# Changing a minibinder against a Bifidobacterium minor capsid protein

The target is a minor capsid protein from Bifidobacterium, or possibly one domain of it. The site spans strands, loops and a short stretch of helix, with hydrophobic side chains among acidic residues and exposed backbone. The binder is a helical miniprotein of 87 residues.

Target sequence: MSVLSPDLEQWLCDYLRNRIYDVDGLQFDNRKPENYRGDHPLVTIRDDSGAGDGLAQFDRTIGINVYGWTRSRDKPCKDLSRRIQALLTDDAIAFVENSPVIAVDHSQCNGPYVVPENESTAHYYLIIAYSVIGEIQ

Starting binder: DDEEAEEVLEELASLSPEELVEFFRDVREMFREYLKNGSDFGIGSDELRAAYRQLVQFLFPYRKPGNNPFFYFFLAFLLSDYRRRRQ

Backbone model:
């Protein structure tokens, strides 16, 4: 049997964690903690699934939220989201050791978008699309 | 040429999903090595990245190889080098 889809959420969190080290207090997670109060920059990465042949290769849409700083002074949050976009859409990601990413689907990547909220913390959203290689079980 | 290309296509079409994953991973590692260390045959990094993109389009759904009419010669060369390295 079997080829599994890769654990993209963890791999992408680690990928970014190793490449963004100059933002004080920055945290990466696959979900927003219930007790998050905007006291540090936070990036969440969700694998929103996608089409694929289901055999060896999978198409995946990744949703990325970037939180931090304030809505009235949101430039640092916007700049962080632009950095993340540049890192995740660089074709070189496919050549990182053990990368699950085969290719970036540039035409299906979108953002950063500002997300309207009632909370004071700034919030941006990205969509990143990948073709990914399976893992052998 | 056309007979060599057909043989390559038949060999690749016979791979199980697991074999295709292993084949892709191994060949991508060869591209990583070429990009890191330079090629012995004078191909620049842009040409190598273009060949990689053509390989991806060929191996996976919607097989849309680039406009290079000799893509299968590149693929045959890569398979030959791949087999040599594993001896």
């Amino acid at each position: 049997m079997s080829v599994l889809s890769p654990d993209l959420e963890q791999w992408l969190c680690d990928y970014l964690r190793n490449r963004i080290y100059d933002v004080d207090g920055l945290q990466f997670d696959n979900r927003k903690p219930e007790n998050y109060r905007g006291d540090h920059p936070l990036v969440t990465i969700r694998d929103d699934s996608g089409a694929g042949d289901g055999l060896a290769q999978f198409d995946r849409t990744i949703g990325i939220n970037v939180y931090g700083w304030t809505r009235s002074r949101d430039k640092p949050c916007k700049d962080l989201s632009r950095r993340i976009q540049a890192l995740l859409t660089d074709d070189a990601i496919a050549f990182v050791e053990n990368s699950p990413v085969i290719a970036v689907d540039h035409s299906q990547c979108n953002g950063p978008y500002v997300v309207p909220e009632n909370e004071s913390t700034a919030h941006y959203y990205l969509i990143i699309a990948y073709s990914v290689i399976g893992e052998i079980q | 040429d056309d007979e060599e290309a057909e043989e390559v296509l038949e060999e690749l079409a016979s791979l199980s999903p697991e074999e295709l994953v292993e084949f892709f991973r191994d060949v991508r590692e060869m591209f990583r090595e070429y990009l890191k260390n330079g090629s012995d045959f004078g191909i620049g990094s842009d040409e190598l990245r273009a060949a990689y993109r053509q390989l991806v389009q060929f191996l996976f759904p919607y097989r849309k190889p680039g406009n290079n009419p000799f893509f299968y010669f590149f693929l045959a060369f890569l398979l030959s080098d791949y087999r040599r390295r594993r001896q």

Every structure and outcome here is a computational prediction, and none comes from an assay.

At the start, binder helix 2 runs from the target's V3 and I136, past I133 and I102, to F95. Binder helix 3 lies alongside it, meeting the target's F95, I102 and Q57. Each round alters the best design so far and is compared with it.

## Round 1: E18Q, L20V, V56A and F60V

With E18Q and L20V in helix 2 and V56A and F60V in helix 3, predicted affinity falls sharply. No reliable pose emerges. Originally, binder E18 meets the target's N-terminus and I136, L20 rests on target A56, and V56 and F60 both cover target I102. The smaller hydrophobic side chains may leave gaps, but no single change can be blamed.

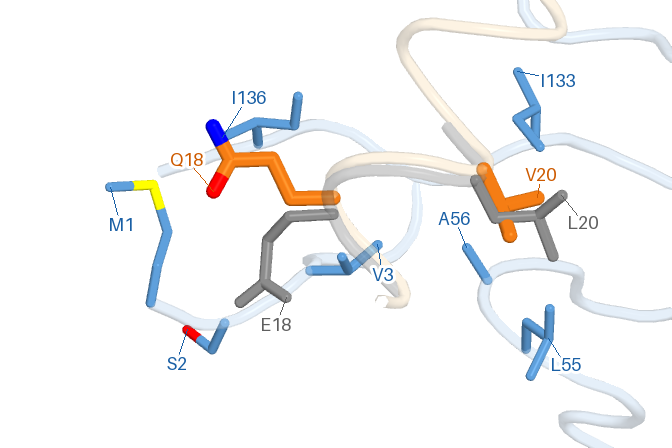
E18Q and L20V near target S2, V3, A56 and I136, with old side chains gray, new ones orange and target residues blue. Only one of the repeated predictions is pictured each time, with dashes for its possible hydrogen bonds; some don't hold up in repeat predictions, and the text doesn't count them.

## Round 2: R32H

R32H, in helix 2, gives a much poorer predicted binder, with no dependable placement on the target. The arginine lies against target F95 and E97 and hydrogen-bonds to the F95 backbone. Histidine is shorter, stiffer and usually neutral, so it probably cannot reproduce that arrangement.

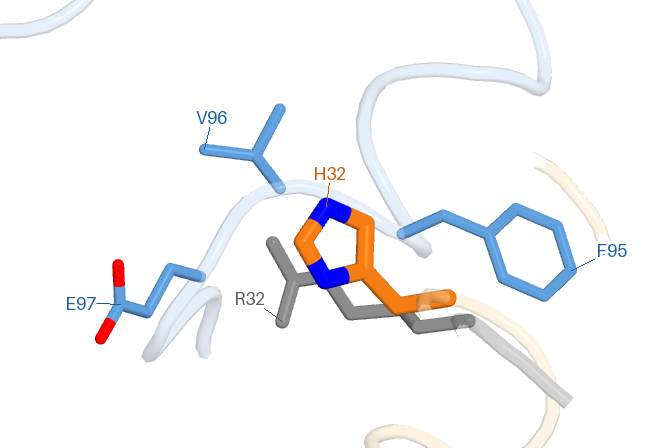
R32H beside target F95, V96 and E97.

## Round 3: Y52H

The helix 3 change Y52H is far inferior by the score. Binder Y52 covers target A94 and F95 while hydrogen-bonding to the backbone of I102, whereas the variant has no trustworthy pose. A smaller, more polar ring may be unable to fill that space and reach the backbone.

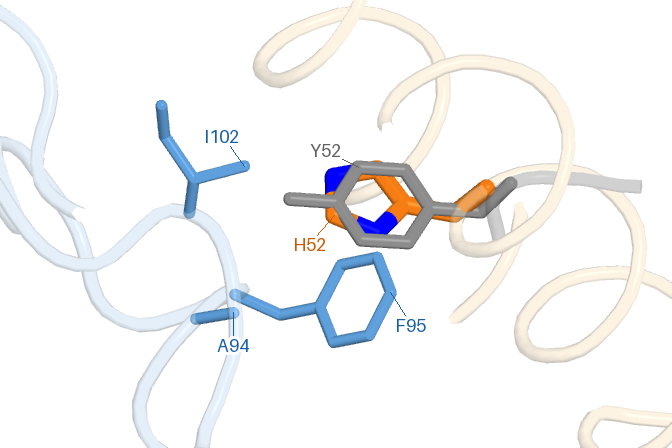
Y52H with target A94, F95 and I102.

## Round 4: E18D, L35I, R49G and Y52R

Predicted affinity drops steeply when E18D and L35I in helix 2 accompany R49G and Y52R in helix 3. The complex cannot be modelled with confidence. In the starting binder, L35 and Y52 press on target F95 and R49 grazes it, so much of that ring's surroundings changes at once. Glycine may also loosen the helix, and aspartate shortens the reach toward target S2.

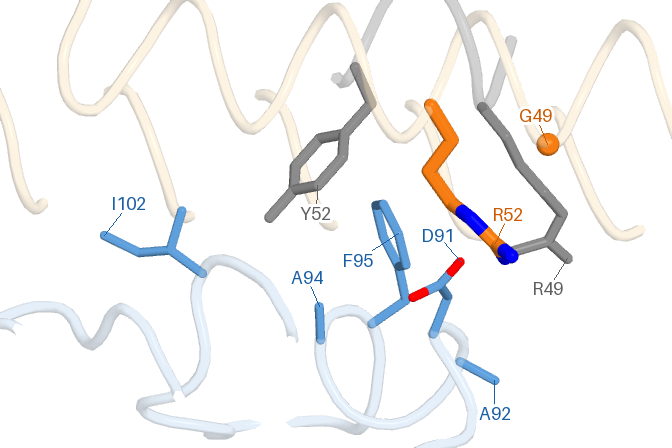
Y52R and R49G near target D91, A94, F95 and I102.

## Round 5: R32Y

R32Y makes a far poorer predicted binder. No convincing pose remains to compare with the arginine's contacts at target F95 and E97. Both rings tried here fare badly, suggesting that this helix 2 position suits a flexible chain with a hydrogen-bonding tip.

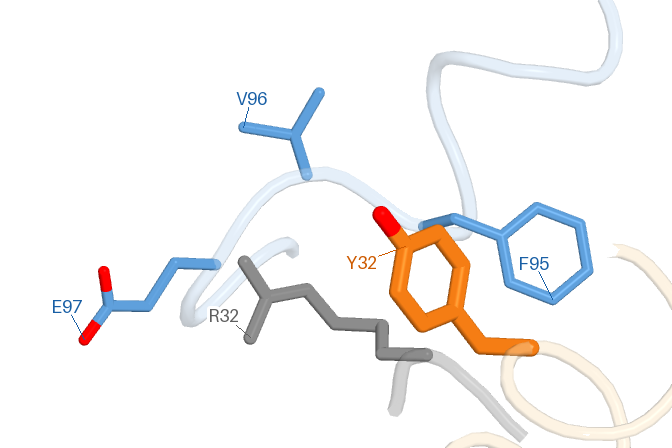
R32Y next to target F95, V96 and E97.

## Round 6: E18R, E22D, F24H and F31I

Together, the helix 2 changes E18R, E22D, F24H and F31I are heavily inferior by the score, and the pose is unresolved. Beforehand, binder E18 and E22 touch target I136, F24 covers I102 and I133, and F31 brushes F95. A more polar ring against the isoleucines could be costly, though the charge reversal at 18 or either other change might matter too.

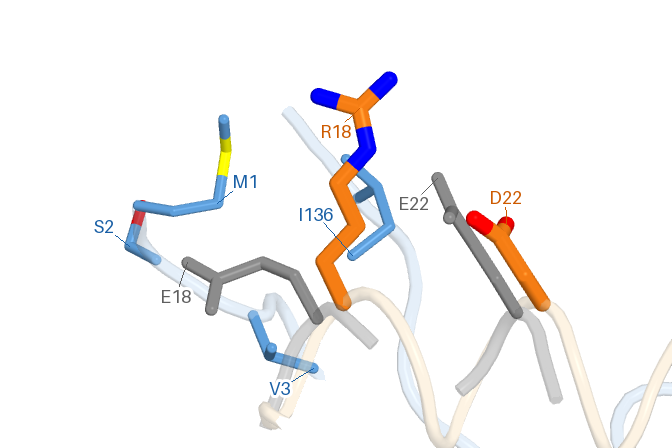
E18R and E22D by target M1, S2, V3 and I136.

## Round 7: E18Q, L20I, F24Y and R32P

Combining E18Q, L20I, F24Y and R32P in helix 2 lowers predicted affinity greatly. Without a credible pose, the original contacts from target S2 through A56 and I102 to F95 cannot be followed. Proline is a plausible cause, since it disrupts helices and removes the arginine's backbone bond, but it is not isolated.

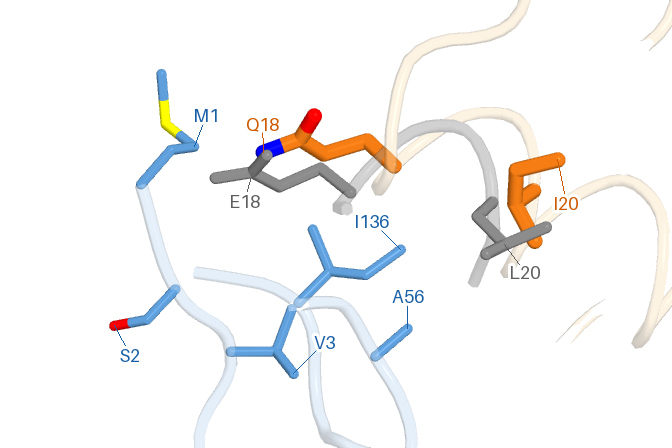
E18Q and L20I near target S2, V3, A56 and I136.

## Round 8: F24M

F24M, in helix 2, is a poorer predicted binder. Methionine still touches target I102 and I133, though perhaps less snugly than a flat ring. Binder R32 loses target E97, and Y52 loses A94. Binder E18 gains target M1, V56 gains A103 and R53 forms a salt bridge with D91, yet these do not compensate. The starting design remains the best so far.

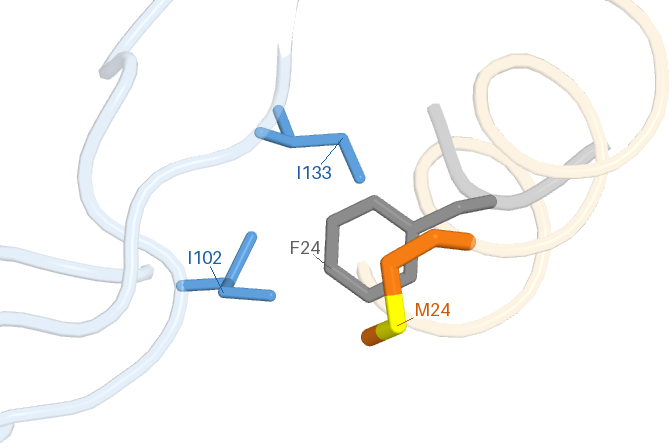
F24M against target I102 and I133.

## Round 9: E18V, E22L, F24Y and R53K

With E18V, E22L and F24Y in helix 2 and R53K in helix 3, predicted affinity rises. Binder V18 gives up the glutamate's hydrogen bond to target S2 and its contact with V3, and sits against M1, S2 and I136. L22 keeps target I136, and Y24 keeps I102 and I133. K53 just reaches target D91, where the arginine had no lasting contact, and binder R28 settles against S99.

Replacing acidic side chains with hydrophobic ones plausibly suits target M1 and I136, although credit belongs to the group. All four changes are carried forward.

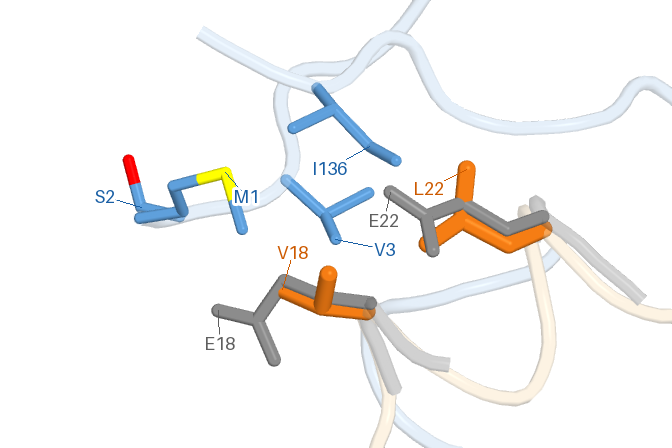
E18V and E22L beside target M1, S2, V3 and I136.

## Round 10: Y52R

On its own, Y52R is far inferior by the score. Arginine keeps the tyrosine's contact with target F95 and its bond to the I102 backbone. Helix 2 shifts, however: binder L20 trades target A56 for L55, R25 loses its bond to the G134 backbone, and R28 loses its bond to A94 while touching N98. Taken with Y52H, this suggests that tyrosine's size and shape help seat the binder.

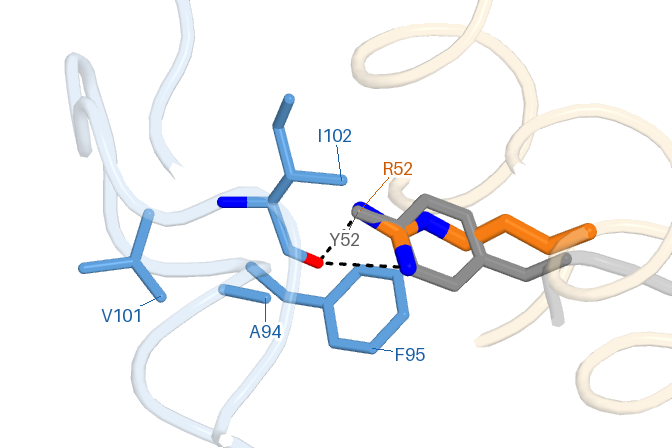
Y52R among target A94, F95, V101 and I102.

## Round 11: P61K

P61K, in helix 3, yields a better predicted binder. In the best design so far the proline has no stable target contact, whereas lysine forms a salt bridge with target D59. That charge pairing probably outweighs the contacts lost between binder V18 and target S2, and between binder R28 and target S99. K61 is retained.

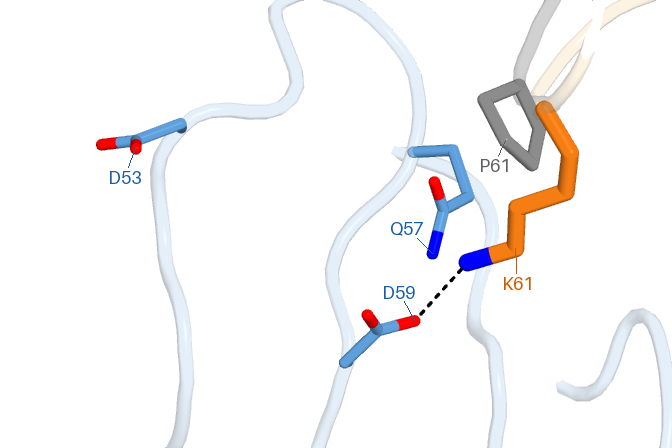
P61K near target D53, Q57 and D59.

## Round 12: V18L, R28N, L35P and K61H

Predicted affinity falls a long way with V18L, R28N and L35P in helix 2 and K61H in helix 3. The binder adopts another pose. Its residue 18 leaves target M1 and I136, and residue 35 moves there from F95. N28 touches target L55 in place of the arginine's backbone bonds, and H61 meets A103 instead of D59. Losing those polar anchors while putting proline into a helix could explain the rearrangement.

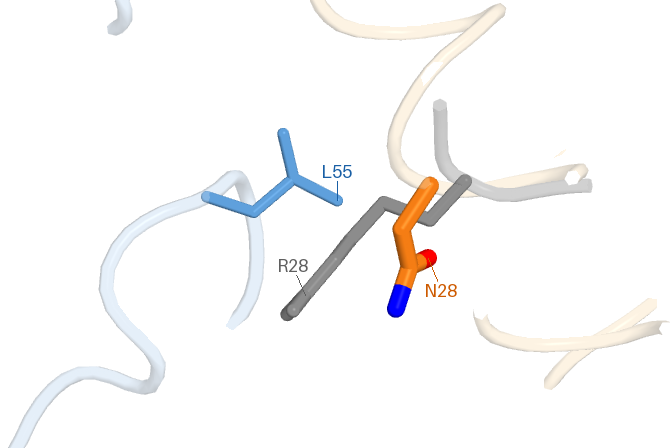
R28N and target L55, with the earlier binder laid onto the variant's pose.

## Round 13: R28Y

R28Y, in helix 2, is a much poorer predicted binder and has no well-defined pose. The arginine leans on target F95 and hydrogen-bonds to the backbones of A94, S99 and V101. Its branched tip can donate to several carbonyls at once, which tyrosine's hydroxyl, like the short asparagine before it, is unlikely to match.

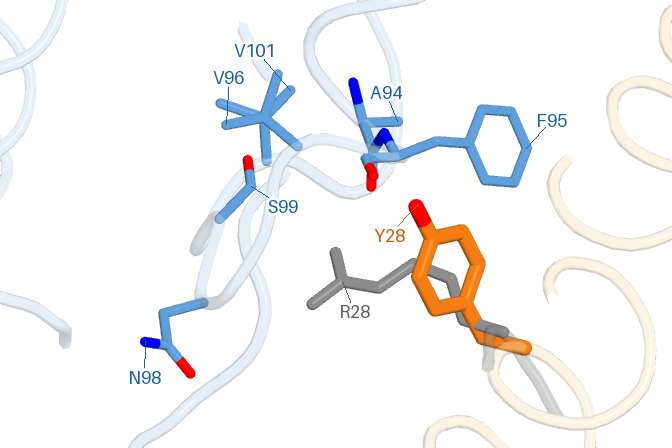
R28Y near target A94, F95, S99 and V101, with the variant laid onto the earlier design's pose.

## Round 14: V18N, L20P, R32K and F60Y

The set of V18N, L20P and R32K in helix 2 and F60Y in helix 3 is greatly inferior by the score. The binder's placement becomes uncertain. Previously, its V18 touches target M1 and I136, L20 touches A56, R32 touches F95, and F60 touches Q57, I102 and I133. Added polarity at hydrophobic contacts and a proline within helix 2 may both contribute.

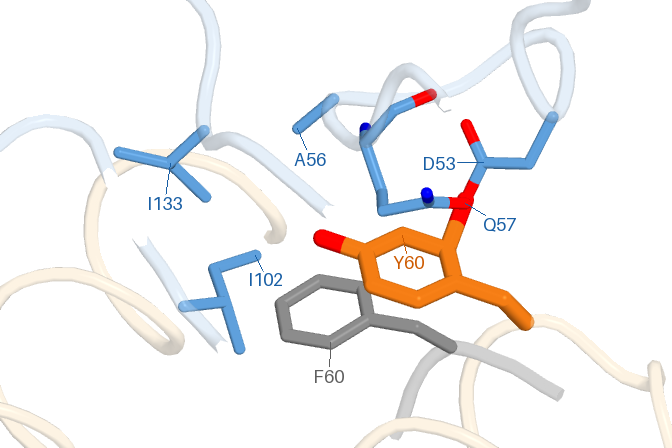
F60Y with target A56, Q57, I102 and I133.

## Round 15: F60Y

F60Y alone sends predicted affinity sharply down. Tyrosine keeps target Q57 but loses I102 and I133. Binder V21 also leaves target A56, and R28 loses both F95 and its bond to A94. The added hydroxyl probably fits poorly near the isoleucines and displaces the ring, so a swap tolerated at position 24 does not transfer here.

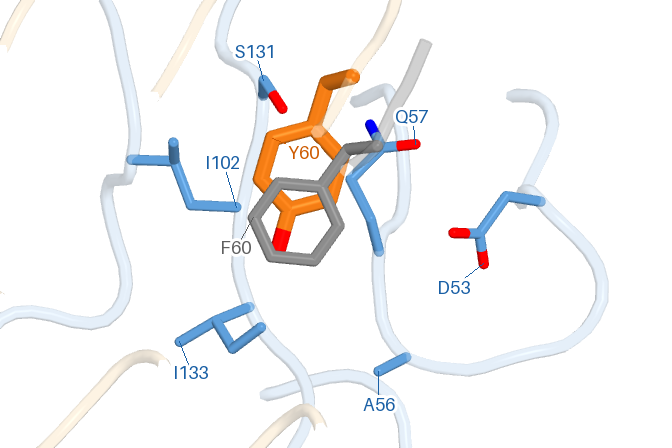
F60Y near target Q57, I102, S131 and I133.

## Round 16: R32L

R32L is inferior by the score. Leucine touches target F95 as arginine does, but binder R28 loses its backbone bonds to target S99 and V101 and makes one to V96. As with histidine and tyrosine, arginine's length and polar tip seem hard to replace, perhaps because they help hold its neighbour against the loop.

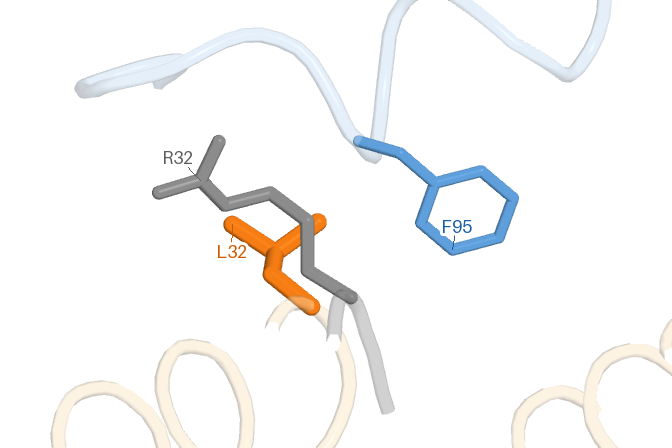
R32L beside target F95.

## Round 17: F73A

Predicted affinity rises with F73A, in helix 4. Neither phenylalanine nor alanine has a persistent contact with the target, so the contacts do not explain the gain. An effect on the binder's own fold is possible. A73 joins the best design so far.

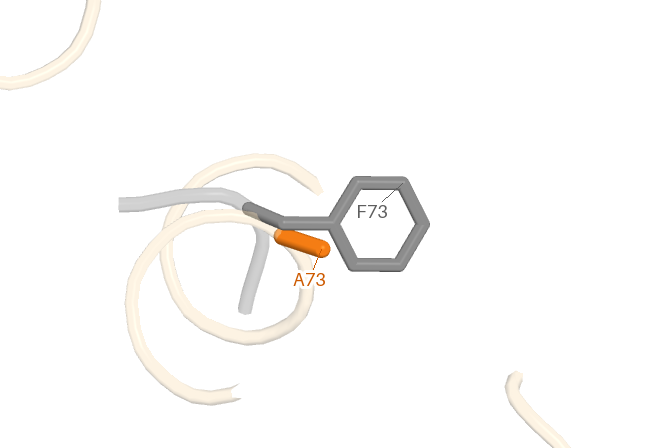
F73A, with no target residue close enough to be drawn.

## Round 18: V56Y

V56Y, in helix 3, leaves predicted affinity about the same. Tyrosine keeps the valine's contact with target I102 and extends to A103, while binder R28 gains target S99. Binder K53, however, loses the salt bridge it has by now formed with target D91. These effects may cancel, and V56 stays.

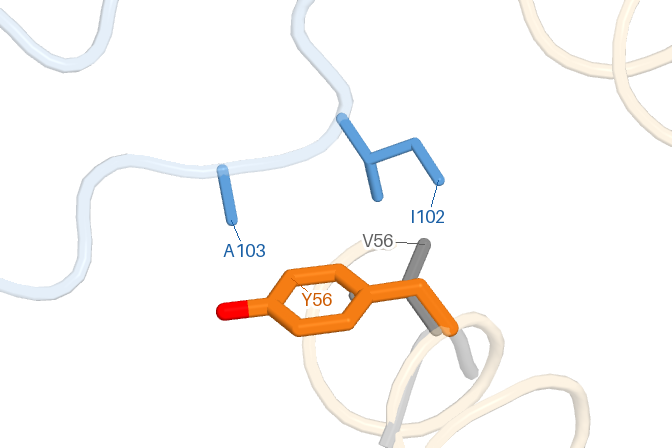
V56Y next to target I102 and A103.

## The resulting design

The best design overall comes from round 17 and carries E18V, E22L, F24Y, R53K, P61K and F73A. It is a far better predicted binder than the start, with a confidently modelled interface.

Final binder: DDEEAEEVLEELASLSPVELVLFYRDVREMFREYLKNGSDFGIGSDELRAAYKQLVQFLFKYRKPGNNPFFYAFLAFLLSDYRRRRQ

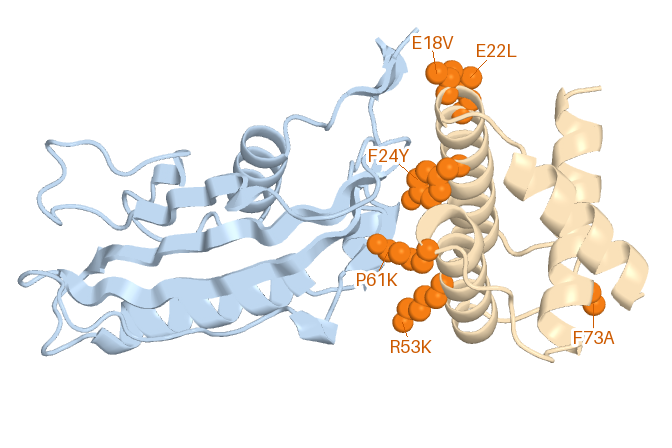
The whole final complex, with the target pale blue, the binder pale orange and side chains that differ from the start as orange spheres.

## What this target wants from a binder

The predictions favor hydrophobic cover for target I102 and I133, supplied by binder V21, V56, F60 and an aromatic ring at 24. Position 60 prefers phenylalanine to tyrosine, while 56 accepts a larger side chain without clear benefit. Nearby, binder P17 and L20 rest on target L55 and A56. Binder V18 and L22 suit the region around target M1 and I136, though their support comes from a combined change.

Around target F95, the predictions favor binder R28, R32 and Y52, which combine close packing with hydrogen bonds to the target's backbone. Every single substitution tried at these positions lowers predicted affinity. Binder L35 adds further cover for F95.

At the edges, the predictions favor lysine at binder position 61, opposite target D59. Binder K53 similarly pairs with target D91, but its own contribution is not isolated. Alanine is favored at 73 for reasons the interface does not reveal.

The changes to avoid are rings at 28 or 32, leucine at 32, histidine or arginine at 52, methionine at 24 and a hydroxyl on the ring at 60. New prolines in helix 2 also look risky, although they appear only alongside other changes.